# Antibody Contacts on a Bacterial Coil-Containing Protein

Target, a coil-containing protein from Bacteria: MKNTNKKLIENSREKIDILLSFGASEELDTSLDKLITFQIAKYNNNINQIRYELERFETKYQMASEEFFSKFEAGTLGDDADYFEWVGLYENVLLYKQRIKSLKSALEK

Starting antibody, heavy chain (H:) and light chain (L:), each numbered sequentially: VH: EVQLVQSGAEVKKPGASVKVSCKASGYTYKDSWYYWVRQAPGQGLEWIGEIDNEVSLTNFNEKFKSRATLTVDTSTSTAYLELSSLRSEDTAVYYCARINLGIYWGQGTLVTVSS VL: DIQMTQSPSSLSASVGDRVTITCKASQNIDNRLAWFQQKPGKAPKGLIRSADYLLSGVPSRFSGSGSGTDFTLTISSLQPEDFATYYCQQYESIPYTFGQGTKVEIK

Folding the sequences together gives this model.
Amino acid sequence: MKNTNKKLIENSREKIDILLSFGASEELDTSLDKLITFQIAKYNNNINQIRYELERFETKYQMASEEFFSKFEAGTLGDDADYFEWVGLYENVLLYKQRIKSLKSALEK
Amino acid sequence: EVQLVQSGAEVKKPGASVKVSCKASGYTYKDSWYYWVRQAPGQGLEWIGEIDNEVSLTNFNEKFKSRATLTVDTSTSTAYLELSSLRSEDTAVYYCARINLGIYWGQGTLVTVSS
Amino acid sequence: DIQMTQSPSSLSASVGDRVTITCKASQNIDNRLAWFQQKPGKAPKGLIRSADYLLSGVPSRFSGSGSGTDFTLTISSLQPEDFATYYCQQYESIPYTFGQGTKVEIK
Repeated sequence: MKNTNKKLIENSREKIDILLSFGASEELDTSLDKLITFQIAKYNNNINQIRYELERFETKYQMASEEFFSKFEAGTLGDDADYFEWVGLYENVLLYKQRIKSLKSALEK
Repeated sequence: EVQLVQSGAEVKKPGASVKVSCKASGYTYKDSWYYWVRQAPGQGLEWIGEIDNEVSLTNFNEKFKSRATLTVDTSTSTAYLELSSLRSEDTAVYYCARINLGIYWGQGTLVTVSS
Repeated sequence: DIQMTQSPSSLSASVGDRVTITCKASQNIDNRLAWFQQKPGKAPKGLIRSADYLLSGVPSRFSGSGSGTDFTLTISSLQPEDFATYYCQQYESIPYTFGQGTKVEIK
């Protein structure tokens, strides 16, 4: 069969639609807030784990990841396999922070 | 390179609050993440909580959640731990820490809670 | 919460001895484990992260191993400056708990 994750998404949307059609929007909103809070915690844990991964590059090159990222984006660094791994890790930190901001915005209303 | 300098020792009575500061120096980047650990006399290390100020997120060990507050003043690069409703069991050395160009710990702040 | 259990709680050793300290997690933490050294009256000092990665400036006589739930810190030839208390810490999930510590004393 096709992707199991796609099936779960479709079932979840149907459950939401049914609940809304019965006027359970307050109960649904409260439950979604709990799930959003759980997702924020997951992204935060991922960022913290990546901080330990970034540390090896920062120590090796004596450079903070923010400074490295600026130089990498400006094209002022040579080509090194480390740089591709380092930038990938740091881009995940940026992505996860943006996701946390979006999720927190949803909690505020 | 990063250096964390903490405020001086404090003596408090039960029921009071304490606010410990942790100033980062040699730091030029926007990451405002800190975590806090304490160590009671002759005891091990206990994780208190963390703050990621960039995303306005604090997380605590449940043991401290109702009494602890973490803040960061980005203009001075200073993190703060405030612990309220102090008990004698809160007597400890309090450390701030972060990961940036290494794992760095402040020198510690002794907080003594006694009548 | 993930509990971290160190063994032994203390040990006595002589300069030149091989010292092994173990740390066991109550659940899988992959390699998200750090080791710290602490001398009396001092802040902890990082030794190892990611279970086996030696931090900058740490002597090569220190090594770490393990993954999952069982981890080991080894000092291949104990030096006078290595008499201290050693802690493991997991950073898989909050609260980022420490082991109870292992005190290494002069025999």

Both the structures and the binding outcomes described here are computational inferences, not laboratory observations.

## The first heavy-chain loop

Round 1 starts from the antibody above, which is the best design so far. It puts phenylalanine in place of H:Asp31 and asparagine in place of L:Tyr91. H:Asp31 forms a salt bridge with target Arg51, while L:Tyr91 lies against target Gln49 and Tyr52. Is this variant affinity-enhancing, affinity-reducing or neutral toward the target?

Result: Affinity-reducing, by a large predicted margin, so the best design so far stands. The model finds no placement it trusts, and the new contacts are unknown. A likely factor is charge: phenylalanine has none to pair with Arg51. The asparagine change may also contribute.

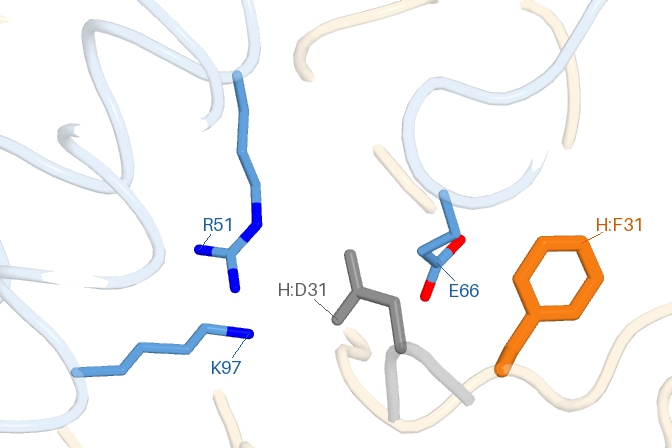
Phenylalanine (orange) in place of H:Asp31 (gray), laid onto the earlier design's pose, with target Arg51, Glu66 and Lys97 in blue. Only one of the repeated predictions is pictured each time, with dashes for its possible hydrogen bonds; the discussion ignores those that don't recur across predictions.

Round 2 puts lysine in place of H:Tyr29 and glutamine in place of H:Trp33. H:Tyr29 rests on target Ala64, Glu66 and Glu67 and hydrogen-bonds to Glu67. H:Trp33 hydrogen-bonds to target Asn48 and covers Asn48 and Arg51. Does the pair weaken the interaction between binder and target?

Result: Yes, the predicted interaction is much weaker, and the best design so far is unchanged. Again no reliable placement emerges. Both changes remove an aromatic ring from the interface, which probably costs contact, but the round cannot say which loss matters more.

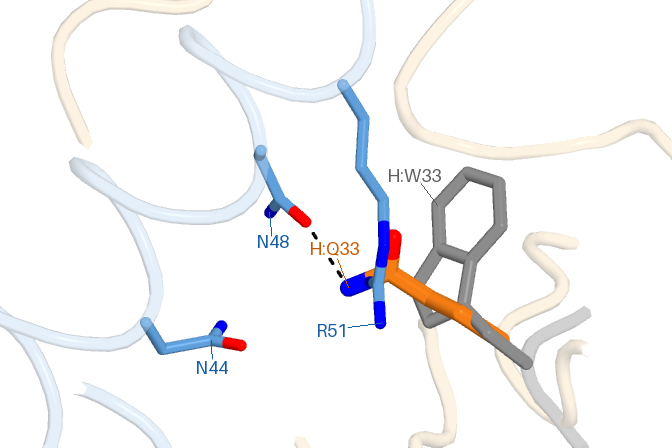
Glutamine in place of H:Trp33, with target Asn44, Asn48 and Arg51.

## The second heavy-chain loop and the target's lysines

Round 3 puts lysine in place of H:Glu54 and serine in place of L:Arg32. H:Glu54 forms a salt bridge with target Lys97, and L:Arg32 lies against target Gln49. In terms of binding, is this an improvement or a regression over the best design so far?

Result: A regression, and a large one by prediction; nothing is carried forward. The model cannot settle on a pose. Lysine at H:54 would set a positive charge facing target Lys97 where a negative one had been, a probable source of repulsion. The serine change cannot be judged separately.

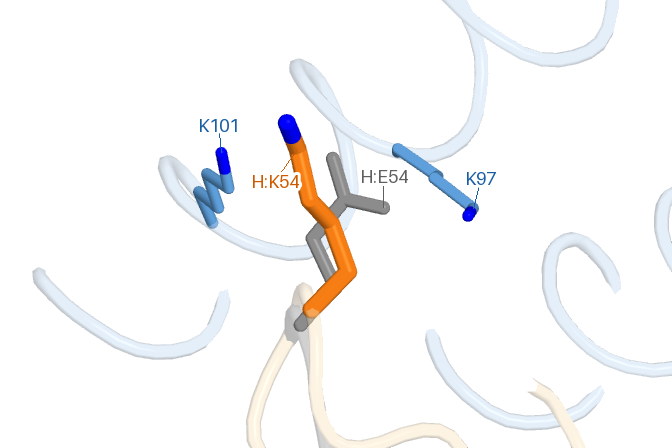
Lysine in place of H:Glu54, laid onto the earlier design's pose, with target Lys97 and Lys101.

Round 4 makes three changes: tyrosine in place of H:Asp31, serine in place of H:Glu54 and tyrosine in place of H:Val55. The two acids pair with target Arg51 and Lys97 respectively, and H:Val55 sits against Lys97, Ile100 and Lys101. What is the expected outcome relative to the best design so far?

Result: Likely impaired, and severely; the best design so far stays in place. No dependable pose is predicted. The variant gives up two negative charges that face positive target residues, which plausibly hurts, though the bulkier H:Tyr55 may share the blame.

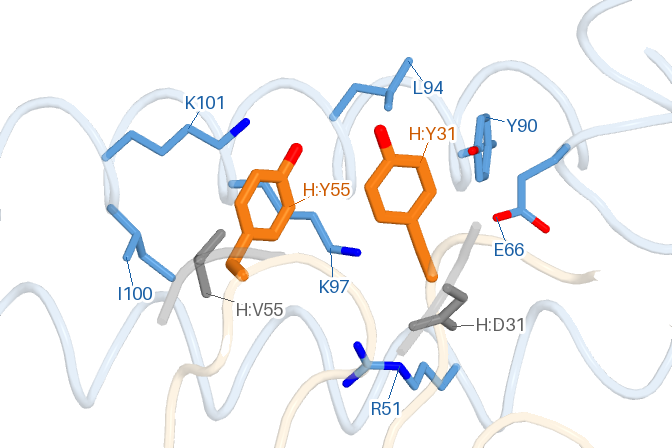
Tyrosine in place of H:Asp31 and of H:Val55, laid onto the earlier design's pose, with target Arg51, Glu66, Tyr90, Leu94, Lys97, Ile100 and Lys101.

## Both flanks of the interface

Round 5 puts phenylalanine in place of H:Tyr29, valine in place of H:Leu57 and glutamine in place of L:Glu92. H:Tyr29 has the contacts given in round 2. H:Leu57 touches target Ile40 and Asn44, and L:Glu92 hydrogen-bonds to Gln49 through both its backbone and its side chain. Imagine a binder differing from the best design so far only by these changes. How does its affinity compare?

Result: Higher predicted affinity. This variant becomes the best design so far, and all three changes are carried forward. H:Phe29 keeps the contact with Ala64, Glu66 and Glu67 without the hydrogen bond. H:Val57 now touches Asn44 and Ile100, and the backbone of L:Gln92 bonds to Tyr52. The pose shifts: H:Asp31 leaves Arg51 for Glu66 and Tyr90. The hydrogen bond at H:29 is evidently dispensable in this setting, but the gain belongs to the three changes together.

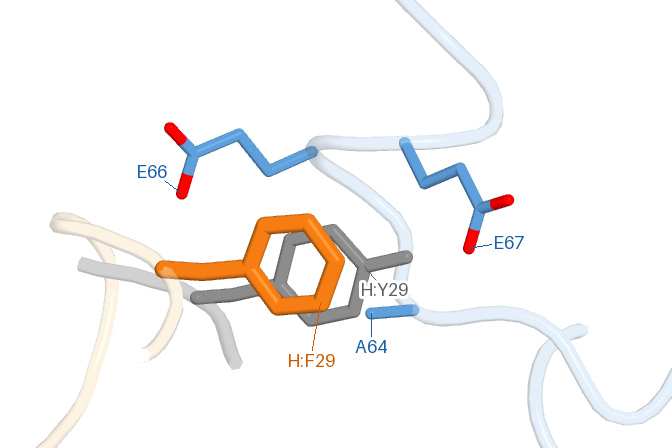
Phenylalanine in place of H:Tyr29, with target Ala64, Glu66 and Glu67.

## The third heavy-chain loop and its light-chain neighbors

Round 6 puts phenylalanine in place of both H:Leu101 and L:Ile94. H:Leu101 nestles against target Glu58, Gln62 and Met63; L:Ile94 has no steady contact. Is the variant affinity-enhancing, affinity-reducing or neutral?

Result: Affinity-reducing, by prediction, and not carried forward. H:Phe101 keeps its predecessor's contacts and adds Ala64, and L:Phe94 only grazes Asn48. Elsewhere H:Asp31 loses its contact with Glu66. The listed contacts do not clearly explain the drop.

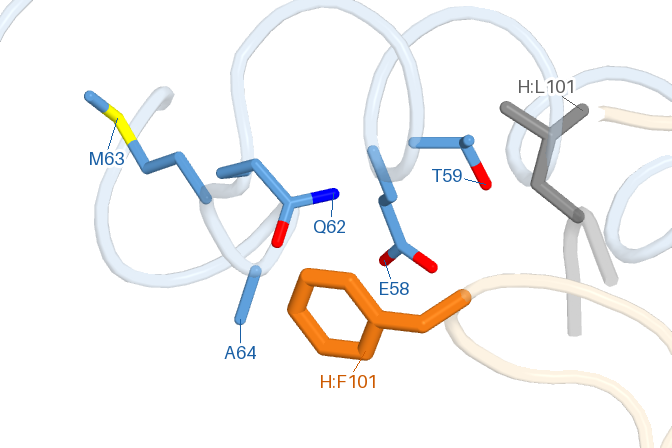
Phenylalanine in place of H:Leu101, the old binder laid onto the new pose, with target Glu58, Thr59, Gln62, Met63 and Ala64.

Round 7 puts methionine in place of H:Val55 and tryptophan in place of L:Tyr96. H:Val55 still covers target Lys97, Ile100 and Lys101, and L:Tyr96 hydrogen-bonds to Tyr52. Does this weaken the interaction?

Result: Yes, the model expects a much weaker interaction, and the best design so far remains. H:Met55 retains only a backbone hydrogen bond, to Lys104, and L:Trp96 stacks up against Tyr52 without the hydrogen bond. H:Asp31 and H:Glu54 both lose salt bridges with Lys97. That loss of charge pairing is a likely reason, whichever change sets it off.

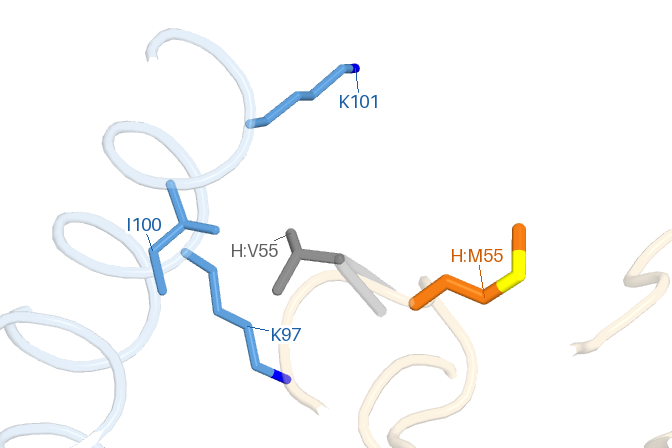
Methionine in place of H:Val55, with target Lys97, Ile100 and Lys101.

Round 8 combines phenylalanine in place of H:Leu101, lysine in place of L:Arg32 and asparagine in place of L:Arg49. H:Leu101 has the contacts given in round 6. L:Arg32 lies on target Tyr52 and bonds to its backbone, while L:Arg49 forms salt bridges with Glu55 and Glu58. Is this an improvement or a regression?

Result: A regression, by prediction, and the best design so far holds. H:Phe101 again reaches Ala64 as well, L:Lys32 moves to Gln49, and L:Asn49 bonds to the backbone of Tyr52. The pose shifts. Uncharged asparagine cannot replace the salt bridges of L:Arg49, a plausible cost, but three changes are mixed here.

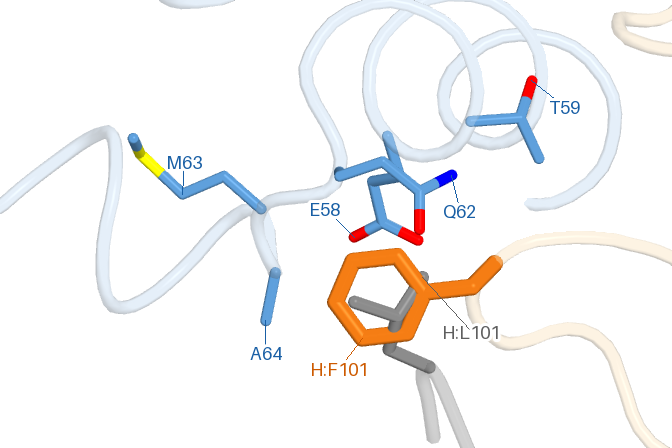
Phenylalanine in place of H:Leu101 in the round 8 variant, with target Glu58, Thr59, Gln62, Met63 and Ala64.

Round 9 puts phenylalanine in place of H:Leu101 and of L:Tyr53, and glycine in place of L:Ser93. L:Tyr53 touches target Thr59 and Gln62, and L:Ser93 just brushes Tyr52. What is the expected outcome?

Result: Likely impaired, by a wide margin; nothing is carried forward. H:Phe101 keeps Gln62 and Met63 but loses Glu58. L:Phe53 holds the same neighbors as the tyrosine, and L:Gly93 touches nothing steadily. These modest differences do not account for so large a predicted fall.

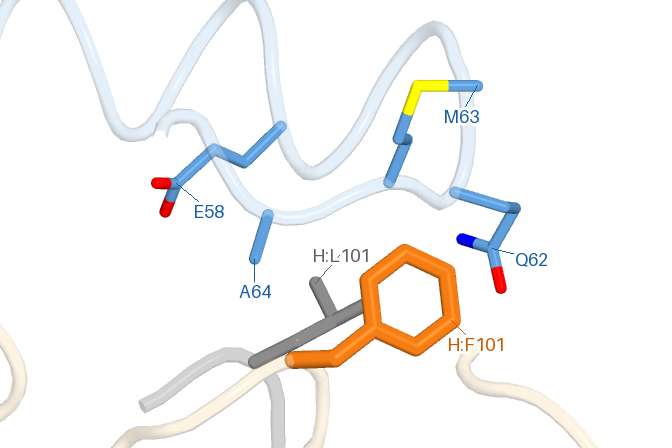
Phenylalanine in place of H:Leu101 in the round 9 variant, with target Glu58, Gln62, Met63 and Ala64.

## The heavy-chain flanks and the light-chain edge

Round 10 puts isoleucine in place of H:Ser56 and tryptophan in place of L:Tyr53. H:Ser56 offers a backbone hydrogen bond to target Lys104; L:Tyr53 touches Thr59 and Gln62. How would the affinity of this version compare?

Result: Lower predicted affinity, so the best design so far is kept. H:Ile56 preserves the backbone bond and adds contact with Lys97, Ile100 and Lys101. L:Trp53 swaps Gln62 for Lys60. Meanwhile H:Asp31 ends up close to Glu66 without its former backbone bond there. Two like charges left near each other may outweigh the added greasy contact.

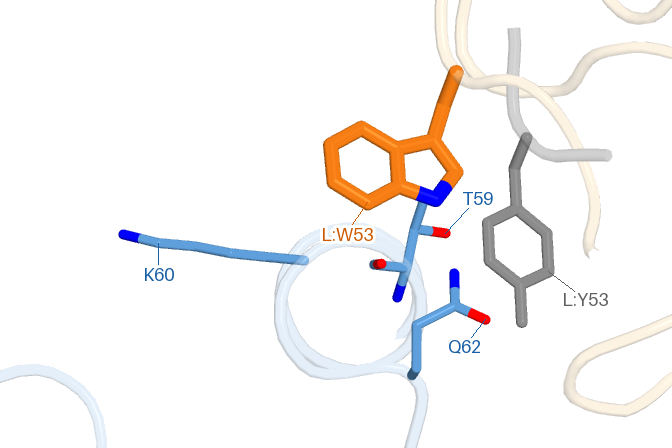
Tryptophan in place of L:Tyr53, with target Thr59, Lys60 and Gln62.

Round 11 puts tyrosine in place of H:Phe29 and glutamate in place of L:Gln92, returning both positions to their starting residues while H:Val57 stays. H:Phe29 covers target Ala64, Glu66 and Glu67, and the backbone of L:Gln92 bonds to Tyr52. Is the variant affinity-enhancing, affinity-reducing or neutral?

Result: Affinity-reducing, and strongly so by prediction; the best design so far is untouched. H:Tyr29 keeps only Ala64, the backbone of L:Glu92 turns to Asn45 and Asn49's neighbor position is taken up by Gln49, and H:Asp31 loses its bonds to Glu66 and Tyr90. The comparison suggests that H:Val57 alone does not supply the gain of round 5; H:Phe29, L:Gln92 or both seem to be needed.

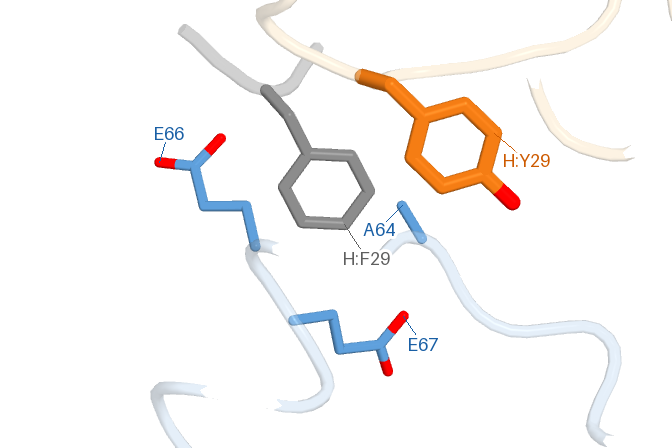
Tyrosine in place of H:Phe29, with target Ala64, Glu66 and Glu67.

Round 12 puts lysine in place of H:Phe29 and leucine in place of H:Val57. H:Val57 touches target Asn44 and Ile100; H:Phe29 is as in round 11. Does this weaken the interaction?

Result: Yes, the interaction is predicted to weaken, and neither change is kept. H:Lys29 gains a salt bridge with Glu58 and still touches Ala64, but leaves Glu66 and Glu67. H:Leu57 has the same neighbors as valine. The new charge pair probably fails to repay the lost aromatic contact.

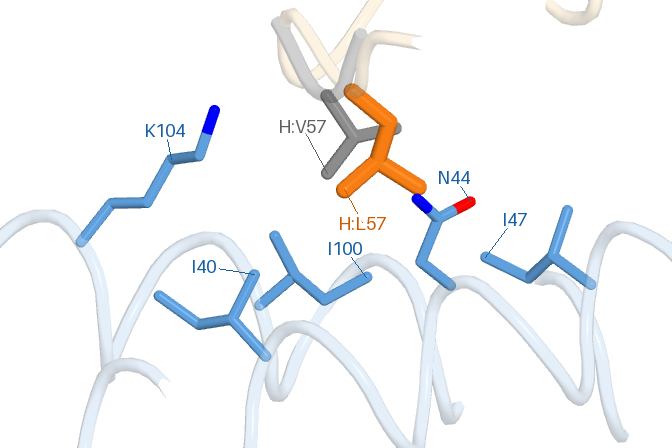
Leucine in place of H:Val57, with target Ile40, Asn44, Ile47, Ile100 and Lys104.

Round 13 puts alanine in place of H:Ser56 and phenylalanine in place of L:Ile94. H:Ser56 contributes its backbone bond to target Lys104, and L:Ile94 has no steady contact. Is this an improvement or a regression?

Result: An improvement, by prediction. This variant becomes the best design so far, with both changes carried forward. H:Ala56 keeps the bond to Lys104, as expected when the backbone makes it, and L:Phe94 now rests on Asn48. The larger aromatic side chain plausibly helps by filling an idle position, though the two changes are not separated.

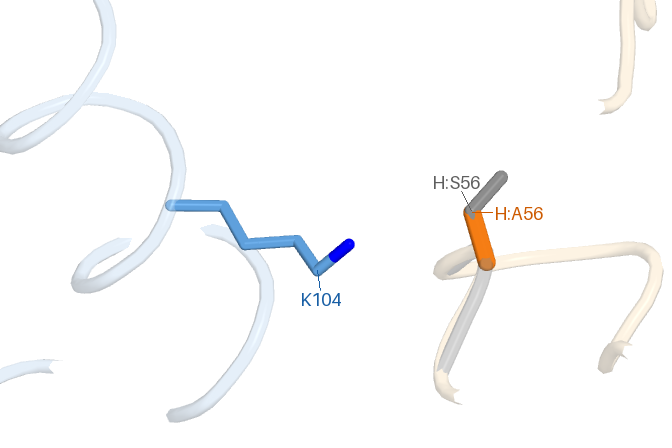
Alanine in place of H:Ser56, with target Lys104.

## The center, around H:Leu101 and L:Arg32

Round 14 puts threonine in place of H:Ile99, phenylalanine in place of H:Leu101 and tyrosine in place of L:Arg32. H:Ile99 has no steady contact. H:Leu101 now touches target Glu58, Gln62, Met63 and Ala64, and L:Arg32 lies on Tyr52 and bonds to its backbone. What is the expected outcome?

Result: Likely impaired, and heavily; the best design so far stays. H:Thr99 makes faint contact with Glu55, while H:Phe101 and L:Tyr32 hold nothing steadily. The pose shifts, and the loss of contact at both central positions probably explains much of the fall.

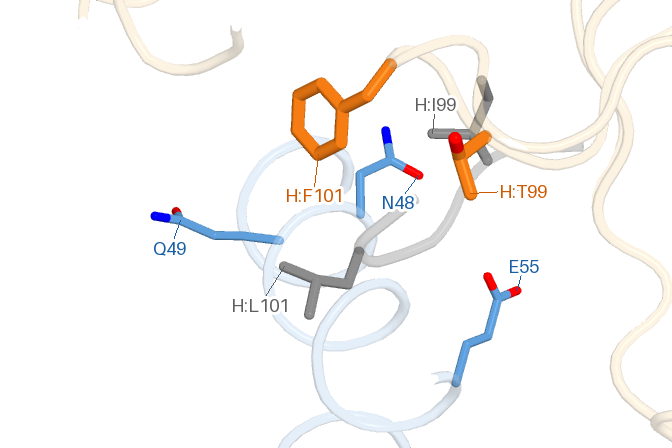
Phenylalanine in place of H:Leu101 and threonine in place of H:Ile99, the old binder laid onto the new pose, with target Asn48, Gln49 and Glu55.

Round 15 keeps H:Ile99 and makes only the other two changes: phenylalanine in place of H:Leu101 and tyrosine in place of L:Arg32. The old contacts are those of round 14. How would the affinity compare?

Result: Much lower predicted affinity, with nothing carried forward. The binder adopts a different pose, in which H:Phe101 meets Gln49 and Tyr52 and L:Tyr32 meets Gln49. The threonine of round 14 is therefore not needed for a large loss. The bulkier ring at H:101 may not fit the original arrangement.

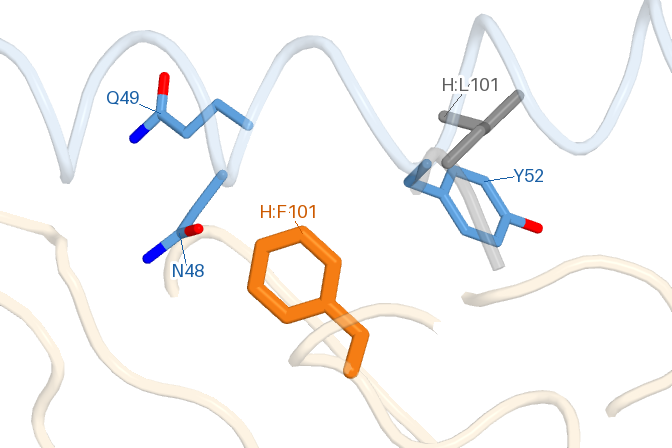
Phenylalanine in place of H:Leu101, the old binder laid onto the new pose, with target Asn48, Gln49 and Tyr52.

Round 16 puts tyrosine in place of H:Leu101 and of L:Arg32, and phenylalanine in place of L:Tyr53. L:Tyr53 touches target Thr59 and Gln62; the other two are as before. Is the variant affinity-enhancing, affinity-reducing or neutral?

Result: Affinity-reducing, with a large predicted drop, and the best design so far remains. H:Tyr101 keeps Glu58 and Ala64 but loses Gln62 and Met63. L:Tyr32 moves to Gln49, and L:Phe53 to Arg56 and Thr59. The pose shifts, and H:Phe29 lets go of Glu66 and Glu67. Tyrosine's polar, bulky side chain seems a poor substitute for leucine beside Met63.

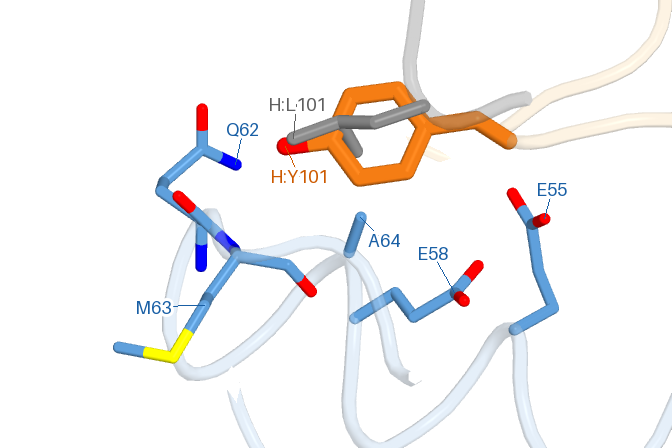
Tyrosine in place of H:Leu101, with target Glu55, Glu58, Gln62, Met63 and Ala64.

Round 17 leaves H:Leu101 alone, with tyrosine in place of L:Arg32 and phenylalanine in place of L:Tyr53. The old contacts are those already described. Does this weaken the interaction?

Result: Yes, the predicted weakening is large, and the best design so far is retained. L:Tyr32 keeps both contacts with Tyr52, while L:Phe53 loses Thr59. At a distance, H:Asp31 loses its contacts with Glu66. The light-chain pair is harmful even with leucine at H:101, but the contacts do not fully show why.

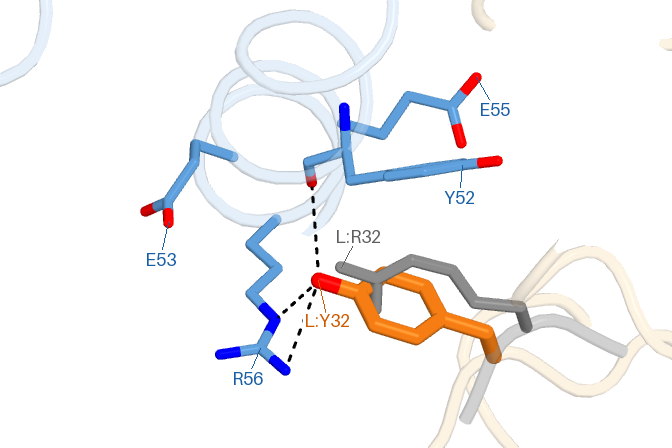
Tyrosine in place of L:Arg32, with target Tyr52, Glu53, Glu55 and Arg56.

## The final design and what this target wants

The overall best is the variant from round 13. It differs from the start by H:Phe29, H:Ala56, H:Val57, L:Gln92 and L:Phe94, and is predicted to bind far better than the start.

Final antibody: VH: EVQLVQSGAEVKKPGASVKVSCKASGYTFKDSWYYWVRQAPGQGLEWIGEIDNEVAVTNFNEKFKSRATLTVDTSTSTAYLELSSLRSEDTAVYYCARINLGIYWGQGTLVTVSS VL: DIQMTQSPSSLSASVGDRVTITCKASQNIDNRLAWFQQKPGKAPKGLIRSADYLLSGVPSRFSGSGSGTDFTLTISSLQPEDFATYYCQQYQSFPYTFGQGTKVEIK

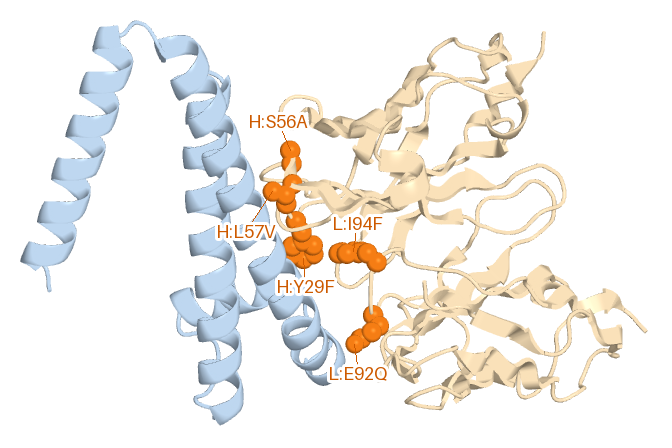
The whole final complex, target pale blue and binder pale orange, with the side chains that differ from the start as orange spheres.

The predictions favor a binder that matches charge at the edges and fits closely in the middle. At H:31 and H:54 they favor acids, which can pair with target Lys97; every replacement tried there falls in a losing round. On the light chain, L:Arg49 answers target Glu55 and Glu58, and L:Arg32 holds Tyr52. Serine, lysine and tyrosine at L:32 all appear in losing rounds, though never alone.

H:29 favors phenylalanine, flat and greasy against Ala64, Glu66 and Glu67; tyrosine and lysine both accompany losses. H:Leu101 looks well suited to the patch around Gln62 and Met63, since phenylalanine and tyrosine appear there only in losing rounds, always with other changes. H:Val55 likewise has no successful larger substitute. H:56 does its work through the backbone, so a small residue suffices, and H:57 accepts valine. L:Phe94 is found in the final design, but also in a losing round beside H:Phe101, so its benefit depends on company or remains unproven.

What to avoid, on this evidence, is reversing or erasing charge opposite Lys97, Glu55 and Glu58, and adding bulk at H:101. A new contact is no guarantee either: several losing variants gain some while disturbing H:Asp31.